# A nanobody against the helical face of a UPF0147 family protein

A helical surface that mixes acidic side chains with greasy ones poses a problem for any binder: it must cover the hydrocarbon without stranding the neighbouring charges away from water. The target here, a UPF0147 family protein from Methanobrevibacter sp., presented such a surface to a nanobody (VHH). Every structure was computed and every verdict on binding was inferred from those models, with nothing measured.

Target sequence: MSSQIDEVCEILDYIADNNTVPRNIREAAGDSSNLLKDEEQDQSIKISTVLGKLDEISNDPNIPVHARTLIWEVLSKLESI

Starting nanobody: QVQLVESGGGSVQAGGSLRLSCAASGVTYRILPMGWFRQAPGKQREFVAAIASTGGRGYYADSVKGRFTITRDNAKNTMYLQMDSLKPEDTAVYYCNAVILEPGRRIEEYWGQGTQVTVSS

Structure prediction before any mutation:
């Protein structure tokens, strides 16, 4: 797993453990981190799946701004891979 | 110890411009997103702009789109906010914010002390 993927997973795990973030957002972040760590699936498929999920989440009006900026960071890093 | 220091605040007449800077020091690993927030007297702190560590597109609150531009220089660990067409309602203390990846897989959020922007009509 590249250092970019490692950093993305660190950010997603941080969101997933942050109790100030709504549960549905925490679960999506955790699921995305787990998917990216799954060595049984093709990496380009994992990345496109996570990009689609997180892009949908980034438009959710219930996300507090501090979580939204981290999701933007993840999207930017994944798109640059 | 990580510190974020804002500069460039001041007083300006409506229609004027200011450029804010936020310099980060004490960073041992990597700065992730950086952003600007502001708080006017008697109001809650509100989001102004953010920029990802990749340094590409900025993200903006609707109230400042088209007037403010966020950029960052990763070589200097410094972020900038160019504020044009300033209005009295932009009057606030502006705070720098950064999320930093620390050694040991730890992510921490840091805030600056704030810089005052005053826009007179």
């Amino acid at each position: 797993m590249s250092s970019q993927i490692d950093e993305v997973c660190e950010i997603l795990d941080y969101i997933a453990d942050n109790n100030t973030v709504p549960r549905n957002i925490r679960e999506a972040a955790g699921d995305s981190s787990n998917l990216l760590k799954d060595e049984e699936q093709d990496q380009s498929i994992k990345i496109s799946t996570v990009l689609g999920k997180l892009d949908e989440i980034s438009n959710d009006p219930n996300i507090p701004v501090h979580a939204r900026t981290l999701i933007w960071e993840v999207l930017s890093k994944l798109e640059s891979i | 110890q990580v510190q974020l220091v804002e500069s460039g605040g001041g007083s300006v007449q409506a229609g004027g411009s200011l450029r804010l800077s936020c310099a980060a020091s004490g960073v041992t690993y990597r700065i992730l997103p950086m952003g600007w927030f502001r708080q006017a007297p008697g109001k809650q702190r509100e989001f102004v702009a953010a920029i990802a560590s990749t340094g590409g597109r900025g993200y903006y609150a609707d109230s400042v789109k088209g007037r403010f531009t966020i950029t960052r220089d990763n070589a200097k660990n410094t972020m900038y906010l160019q504020m044009d067409s300033l209005k009295p309602e932009d009057t606030a203390v502006y705070y720098c914010n950064a999320v930093i990846l620390e050694p040991g897989r730890r992510i921490e959020e840091y805030w600056g002390q704030g810089t005052q922007v005053t826009v007179s009509s």

Residues are numbered sequentially along each chain, without an antibody numbering scheme. In the starting model, the binder's CDR1 and CDR3 lay against the target's E7, E10, I11, Y14 and L70, with CDR1 also reaching E73. CDR2 met the target's W72, E73 and S76, and the framework covered V65 and part of W72. Each step made replacements in the best binder so far, the incumbent, and was judged against it.

## Step 1: R30->K, V99->H, P103->R

Together, R30->K, V99->H and P103->R were predicted to strengthen binding greatly, and the variant became the incumbent. In CDR3, V99 had touched only the target's L70, whereas H99 also reached Y14, plausibly because a ring spans more surface. K30 in CDR1 kept the salt bridge to the target's E7 but lay near its like-charged K77. Position 103 in CDR3 made no lasting contact before or after. The histidine was an attractive explanation, though it was not isolated.

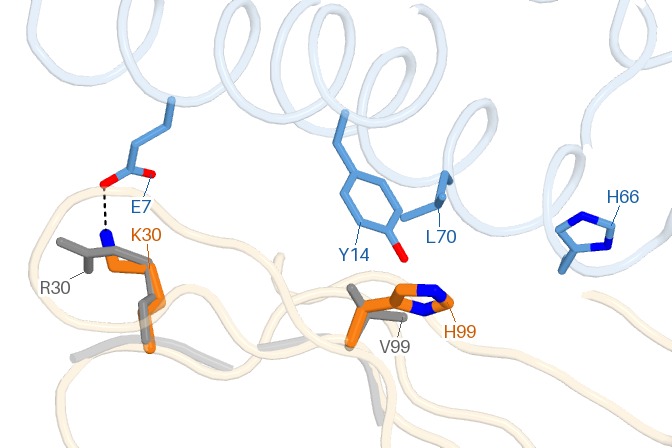
R30->K and V99->H beside the target's E7, Y14, H66 and L70, with old side chains gray, new ones orange and target residues blue. Throughout, dashed lines are the polar contacts of just the one model drawn; the text follows the consensus of the predictions, so the two can differ.

## Step 2: Y59->I, R105->W

The variant carrying Y59->I and R105->W ranked lower and was set aside. In CDR3, tryptophan lay against the target's D6, E7 and E10 but could not reproduce arginine's salt bridges to D6 and E10. In CDR2, I59 still touched the target's W72 and added R68, yet the binder's F47 and A50 lost W72, and T54 lost its hydrogen bond to the target's S76. Either replacement could have been responsible.

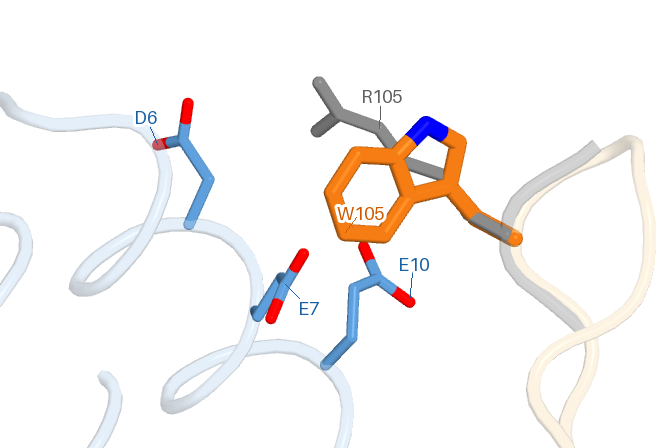
R105->W with the target's D6, E7 and E10.

## Step 3: A50->Q, Y59->S

Weaker binding was predicted for A50->Q with Y59->S, so neither was kept. Both CDR2 positions still touched the target's W72. Despite new contacts elsewhere, the framework's F37 and F47 lost the target's V65, and the binder's P33 lost L70. Changing the side-chain sizes around W72 may have shifted the nanobody off these nonpolar supports.

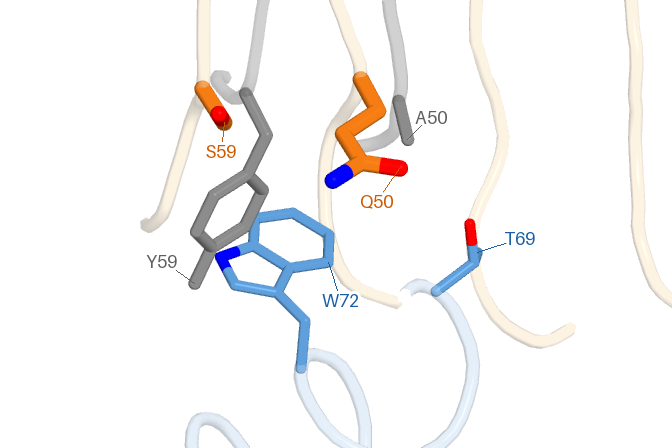
A50->Q and Y59->S near the target's T69 and W72.

## Step 4: Y29->R, L32->F

Y29->R and L32->F, both in CDR1, ranked below the incumbent. Tyrosine's hydrogen bond to the target's E7 disappeared, and arginine only grazed E10. F32 retained leucine's contacts with the target's I11 and E73 and added E7, while the binder's L101 moved from E7 to E10. The larger ring may have displaced a neighbour with little net benefit.

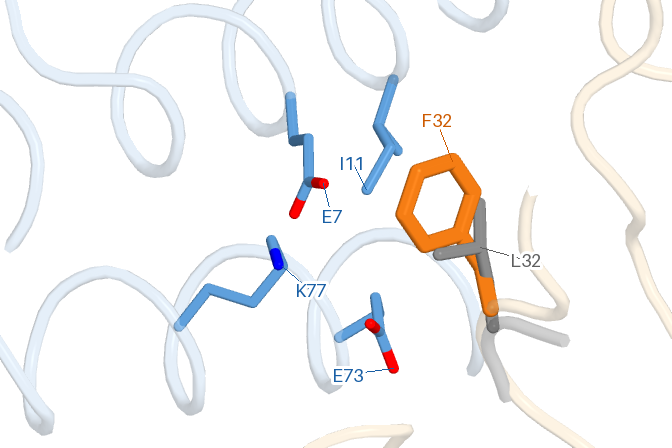
L32->F among the target's E7, I11, E73 and K77.

## Step 5: R105->K

R105->K left predicted binding essentially unchanged, and arginine stayed. Lysine still rested against the target's E10 but formed neither of the salt bridges to D6 and E10. Those ion pairs apparently contributed little, as is common where water competes for the charges.

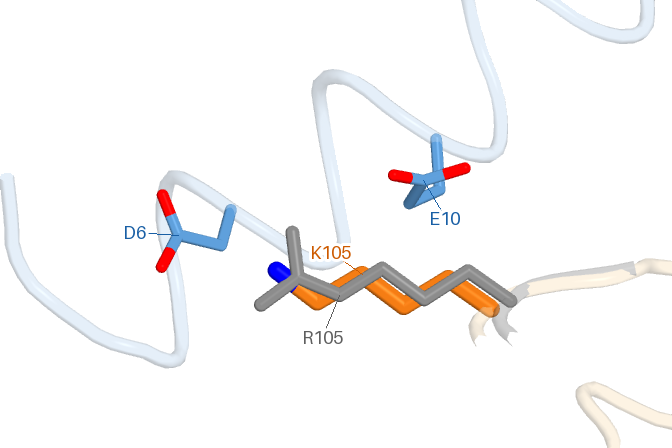
R105->K beside the target's D6 and E10.

## Step 6: K30->R, T54->V

K30->R with T54->V was predicted to strengthen binding, giving a new incumbent. The restored arginine made the same contacts as lysine. In CDR2, valine gave up threonine's hydrogen bond to the target's S76 but still lay against S76 and K77. Swapping a hydroxyl for a methyl may have suited the hydrocarbon stem of K77, although the two replacements were not separated.

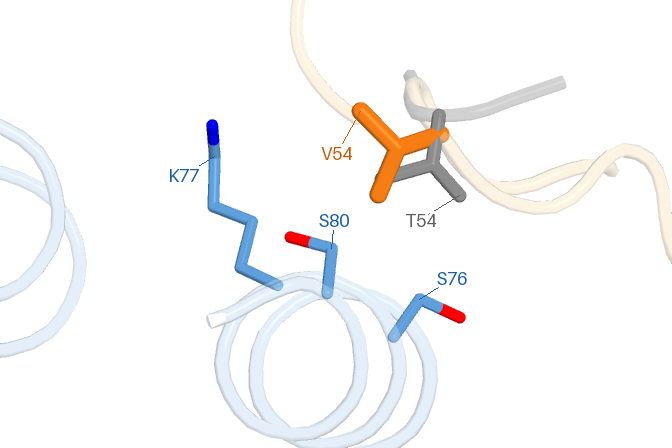
T54->V with the target's S76, K77 and S80.

## Step 7: S53->N

On its own, S53->N ranked far lower and was dropped. This CDR2 serine had hydrogen-bonded to the target's E73 through both its backbone and its side chain, and asparagine preserved only the backbone bond. The short hydroxyl seemed to fit the carboxylate in a way that a longer amide, though also polar, could not.

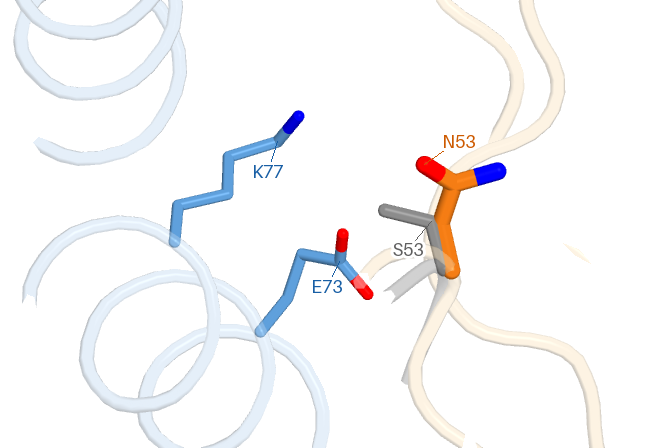
S53->N next to the target's E73 and K77.

## Step 8: S53->N, I107->W

Combining S53->N with I107->W was predicted to weaken binding severely, and the incumbent stood. The variant could not be placed reliably on the target, so its contacts were unknown. I107 in CDR3 had nestled against the target's E10, I11 and Y14, where tryptophan might be crowded, but the asparagine alone had already sufficed for a large drop.

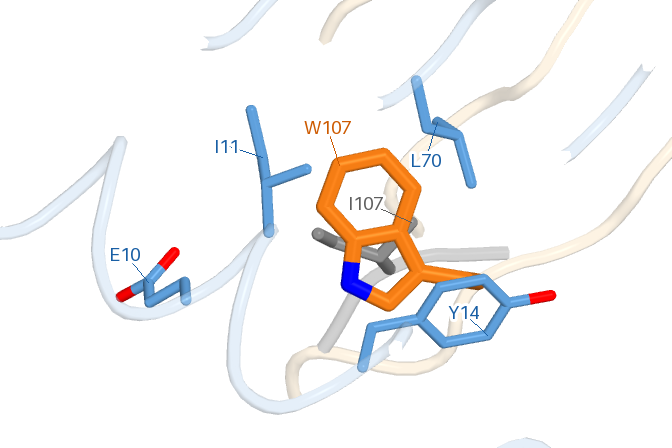
I107->W with the target's E10, I11, Y14 and L70.

## Step 9: A50->W, H99->V, L101->V

A50->W, H99->V and L101->V together fell far below the incumbent. No dependable binding arrangement emerged. The set added bulk where A50 had met the target's W72, and it shortened the CDR3 side chains that had reached the target's Y14, L70 and E7. Their separate effects could not be read from this variant.

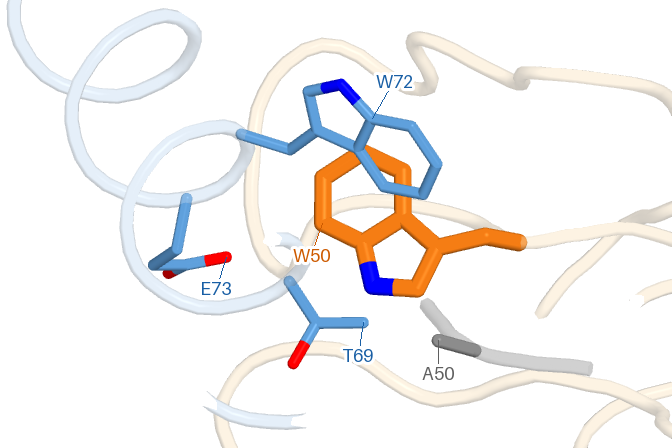
A50->W near the target's T69, W72 and E73.

## Step 10: Y29->Q, L32->F

Y29->Q with L32->F was predicted to weaken binding and was not adopted. Glutamine lost the hydrogen bond to the target's E7 and found no stable partner. F32 spread across the target's E7, I11, E73 and K77, and the binder's L101 again lost E7. As in step 4, broader contact at position 32 came with a lower rank, but the simultaneous loss of Y29 left the cause open.

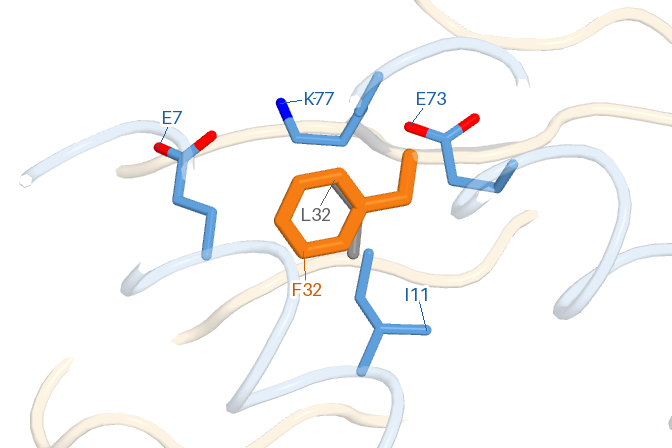
L32->F surrounded by the target's E7, I11, E73 and K77.

## Step 11: R30->K, V54->Q

The pair R30->K and V54->Q ranked lower, leaving the incumbent in place. Lysine matched arginine's contacts, including the salt bridge to the target's E7. Glutamine gained a hydrogen bond to the target's S80 but abandoned S76 and K77. Together with step 6, this suggested that close packing at position 54 was worth more than a hydrogen bond, though both comparisons also exchanged residue 30.

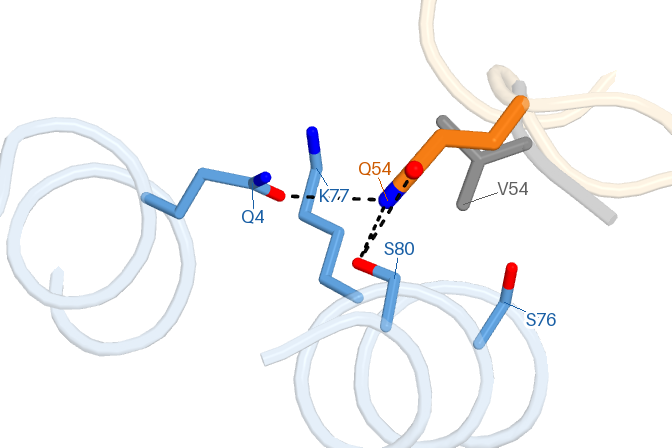
V54->Q with the target's Q4, S76, K77 and S80.

## Step 12: A50->W

A large loss of predicted binding followed from A50->W alone, and alanine was retained. Tryptophan extended alanine's contact with the target's W72 to T69 and E73, but in CDR1 the binder's L32 lost E73 and P33 lost L70. The indole probably acted as a wedge between the surfaces, which could also account for step 9.

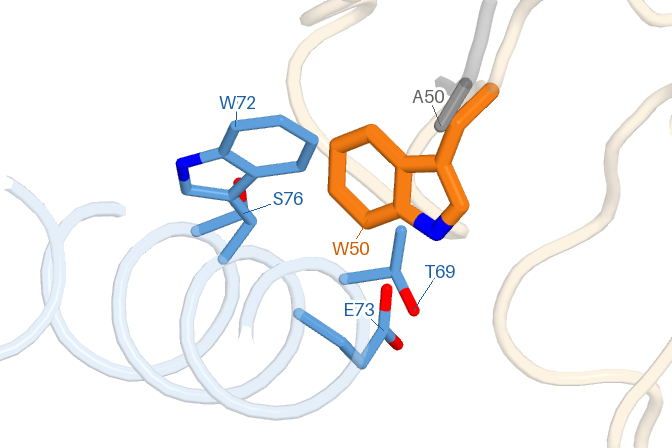
A50->W against the target's T69, W72, E73 and S76.

## Step 13: P33->A, S53->M, H99->F

With P33->A, S53->M and H99->F, the design ranked far lower and was discarded. Its position on the target was too uncertain to interpret. The replacements removed the proline that had rested on the target's L70 and E73, took away the hydroxyl bonded to E73, and changed the ring facing Y14. The lost hydroxyl was a plausible contributor, given step 7.

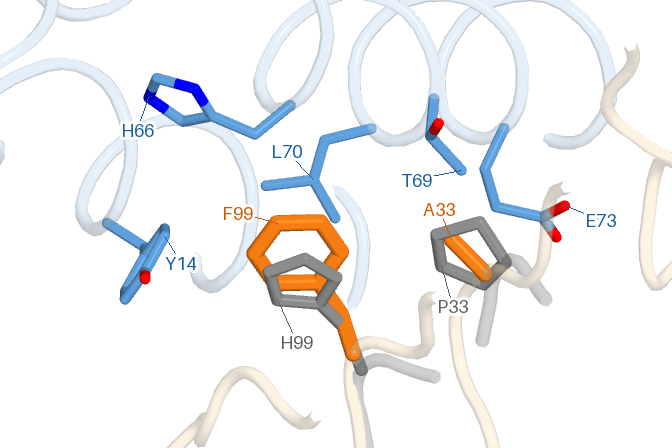
H99->F and P33->A with the target's Y14, H66, T69, L70 and E73.

## Step 14: Y59->H

Y59->H was predicted to strengthen binding, and this variant took over as the incumbent. Histidine lay against the target's W72, as tyrosine had, and the binder's R30 was no longer close to the target's K77. The contacts did not clearly explain the gain. A compact aromatic ring may have suited W72, which would fit the lower ranks with isoleucine and serine, although both came with other replacements.

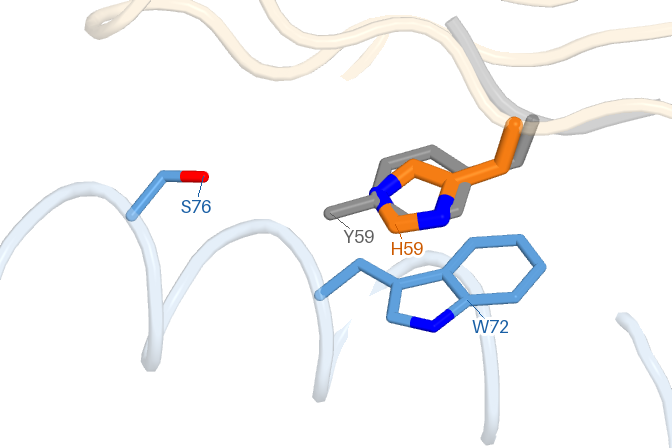
Y59->H beside the target's W72 and S76.

## Step 15: P33->G, S53->D

Much weaker binding was predicted for P33->G with S53->D, and both were rejected. Modelling gave no trustworthy complex. On chemical grounds, glycine would loosen CDR1 and remove the ring that had covered the target's L70, while aspartate would put a negative charge where serine had donated a hydrogen bond to the target's E73.

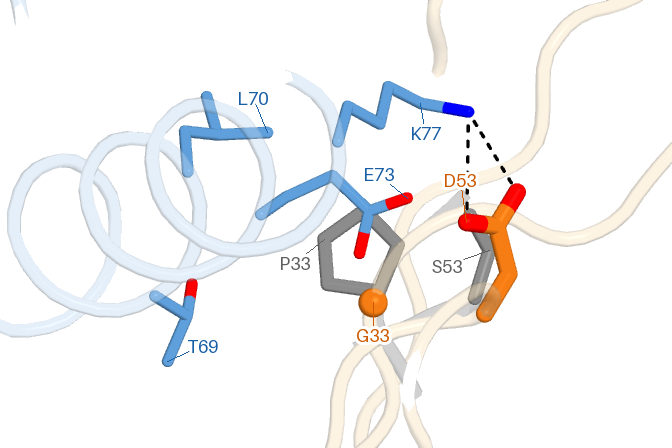
S53->D and P33->G near the target's T69, L70, E73 and K77.

## Step 16: P33->V, A52->K

P33->V together with A52->K ranked far beneath the incumbent, again without a well-defined complex. Both original residues had sat against the target's E73. Lysine offered a complementary charge, but the space occupied by alanine in CDR2 may have been too small for it. Losing the proline was an equally possible cause.

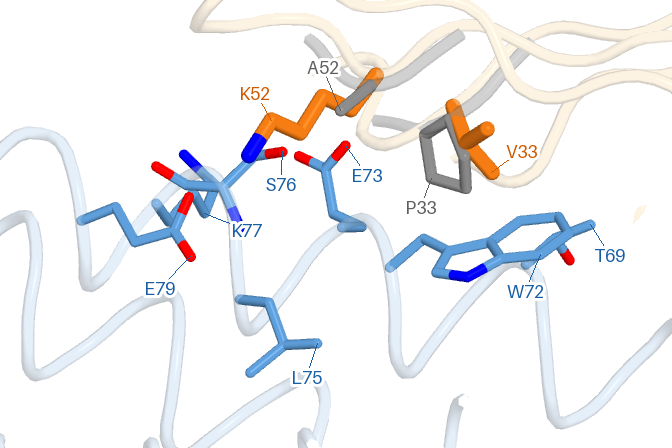
P33->V and A52->K, laid onto the earlier design's pose, with target residues including T69, W72, E73 and S76.

## Step 17: Y29->F, L32->K

Y29->F and L32->K were predicted to weaken binding sharply and went no further. Y29 had only brushed the target's E7 in this incumbent, and phenylalanine held no contact. K32 formed a salt bridge to E7 and still touched the target's E73, but left I11. Meanwhile the binder's R30 lost E7 altogether, and H99 lost the target's Y14. Lysine appeared to take over an existing ion pair at the price of nonpolar packing.

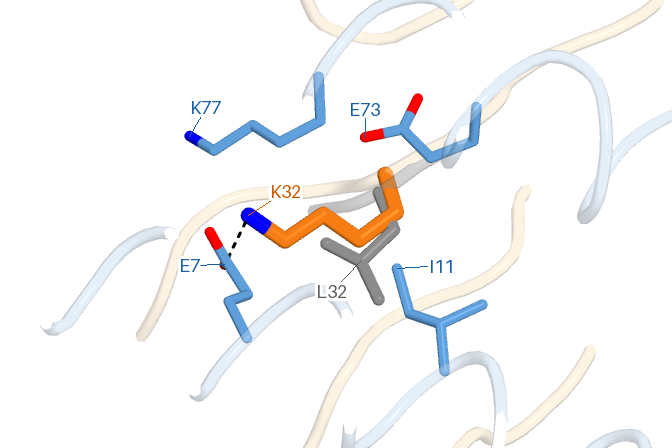
L32->K among the target's E7, I11, E73 and K77.

## Step 18: Y29->Q, R30->L, H99->L

The combination of Y29->Q, R30->L and H99->L ranked lower and was not carried forward. Q29 had no consistent contact, L30 touched the target's E7 without a salt bridge, and L99 kept the target's L70 but missed Y14. The binder's R105 gained a salt bridge to the target's D13 while approaching its like-charged K37. The losses at E7 and Y14 were both reasonable suspects.

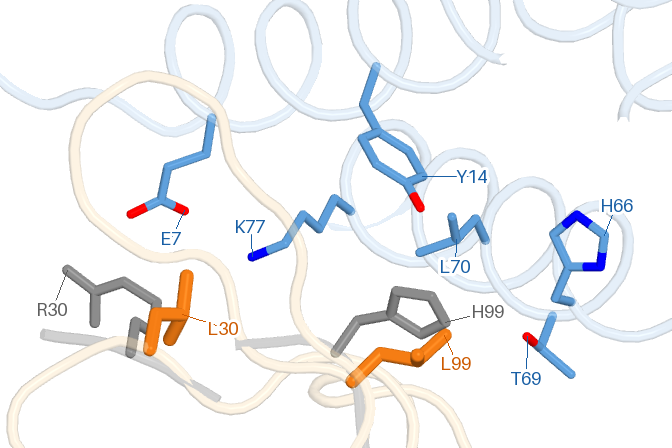
H99->L and R30->L with the target's E7, Y14, H66, T69, L70 and K77.

## Step 19: R30->K, S53->R, R105->N

R30->K, S53->R and R105->N were predicted to weaken binding, so the incumbent remained. K30 preserved the salt bridge to the target's E7 but not the packing, and N105 still touched the target's E10. R53, despite its positive charge, held the target's E73 only through the backbone. A new backbone hydrogen bond from the binder's V54 to E73 may have softened the loss of the serine hydroxyl.

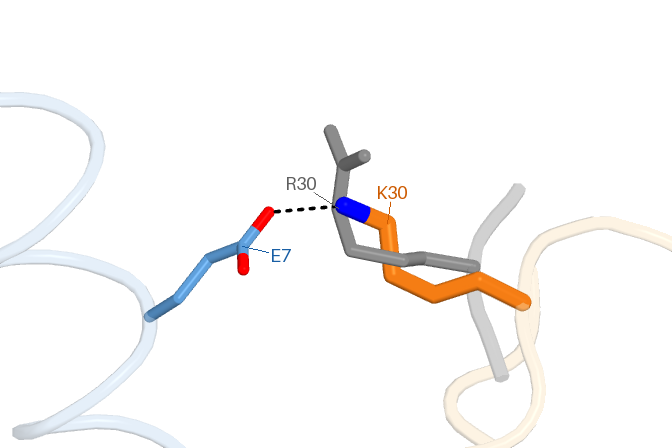
R30->K beside the target's E7.

## The resulting design

The best design overall came from step 14. It carried T54->V, Y59->H, V99->H and P103->R, ranked far higher than the starting nanobody and had a confidently modelled interface.

Final sequence: QVQLVESGGGSVQAGGSLRLSCAASGVTYRILPMGWFRQAPGKQREFVAAIASVGGRGHYADSVKGRFTITRDNAKNTMYLQMDSLKPEDTAVYYCNAHILERGRRIEEYWGQGTQVTVSS

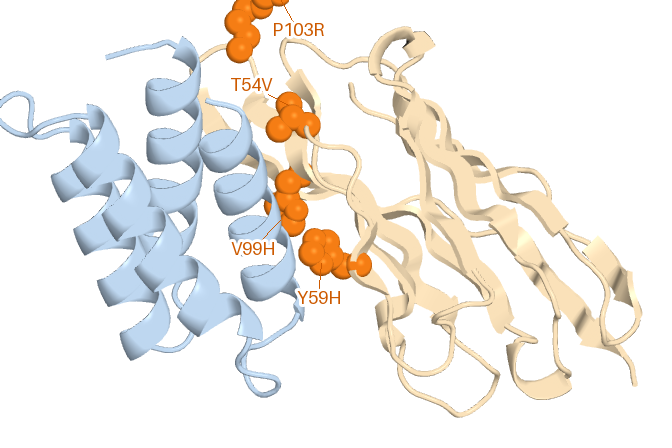
The whole final complex, with the target pale blue, the binder pale orange and the side chains that differ from the start as orange spheres.

## What this target wants from a binder

The predictions favored small, closely fitted side chains around the target's W72 and E73. The clearest cases were the binder's S53, whose hydroxyl and backbone both bonded to E73, and A50, which left room for W72. Histidine was preferred to tyrosine at position 59. P33, A52 and V54 belonged to the favored arrangement, though none was tested alone.

Around this centre, the models favored covering the target's nonpolar residues: V65 with the binder's F37 and F47, I11 with L32 and I107, and Y14 and L70 with H99. A positive side chain at binder position 30 complemented the target's E7, whereas the salt bridges from position 105 appeared dispensable.

The predictions argued against bulk at position 50, against giving up the serine at 53 and, less directly, against a charge or a large ring at 32. Extra contacts and ion pairs generally accompanied lower ranks when they came at the expense of existing packing.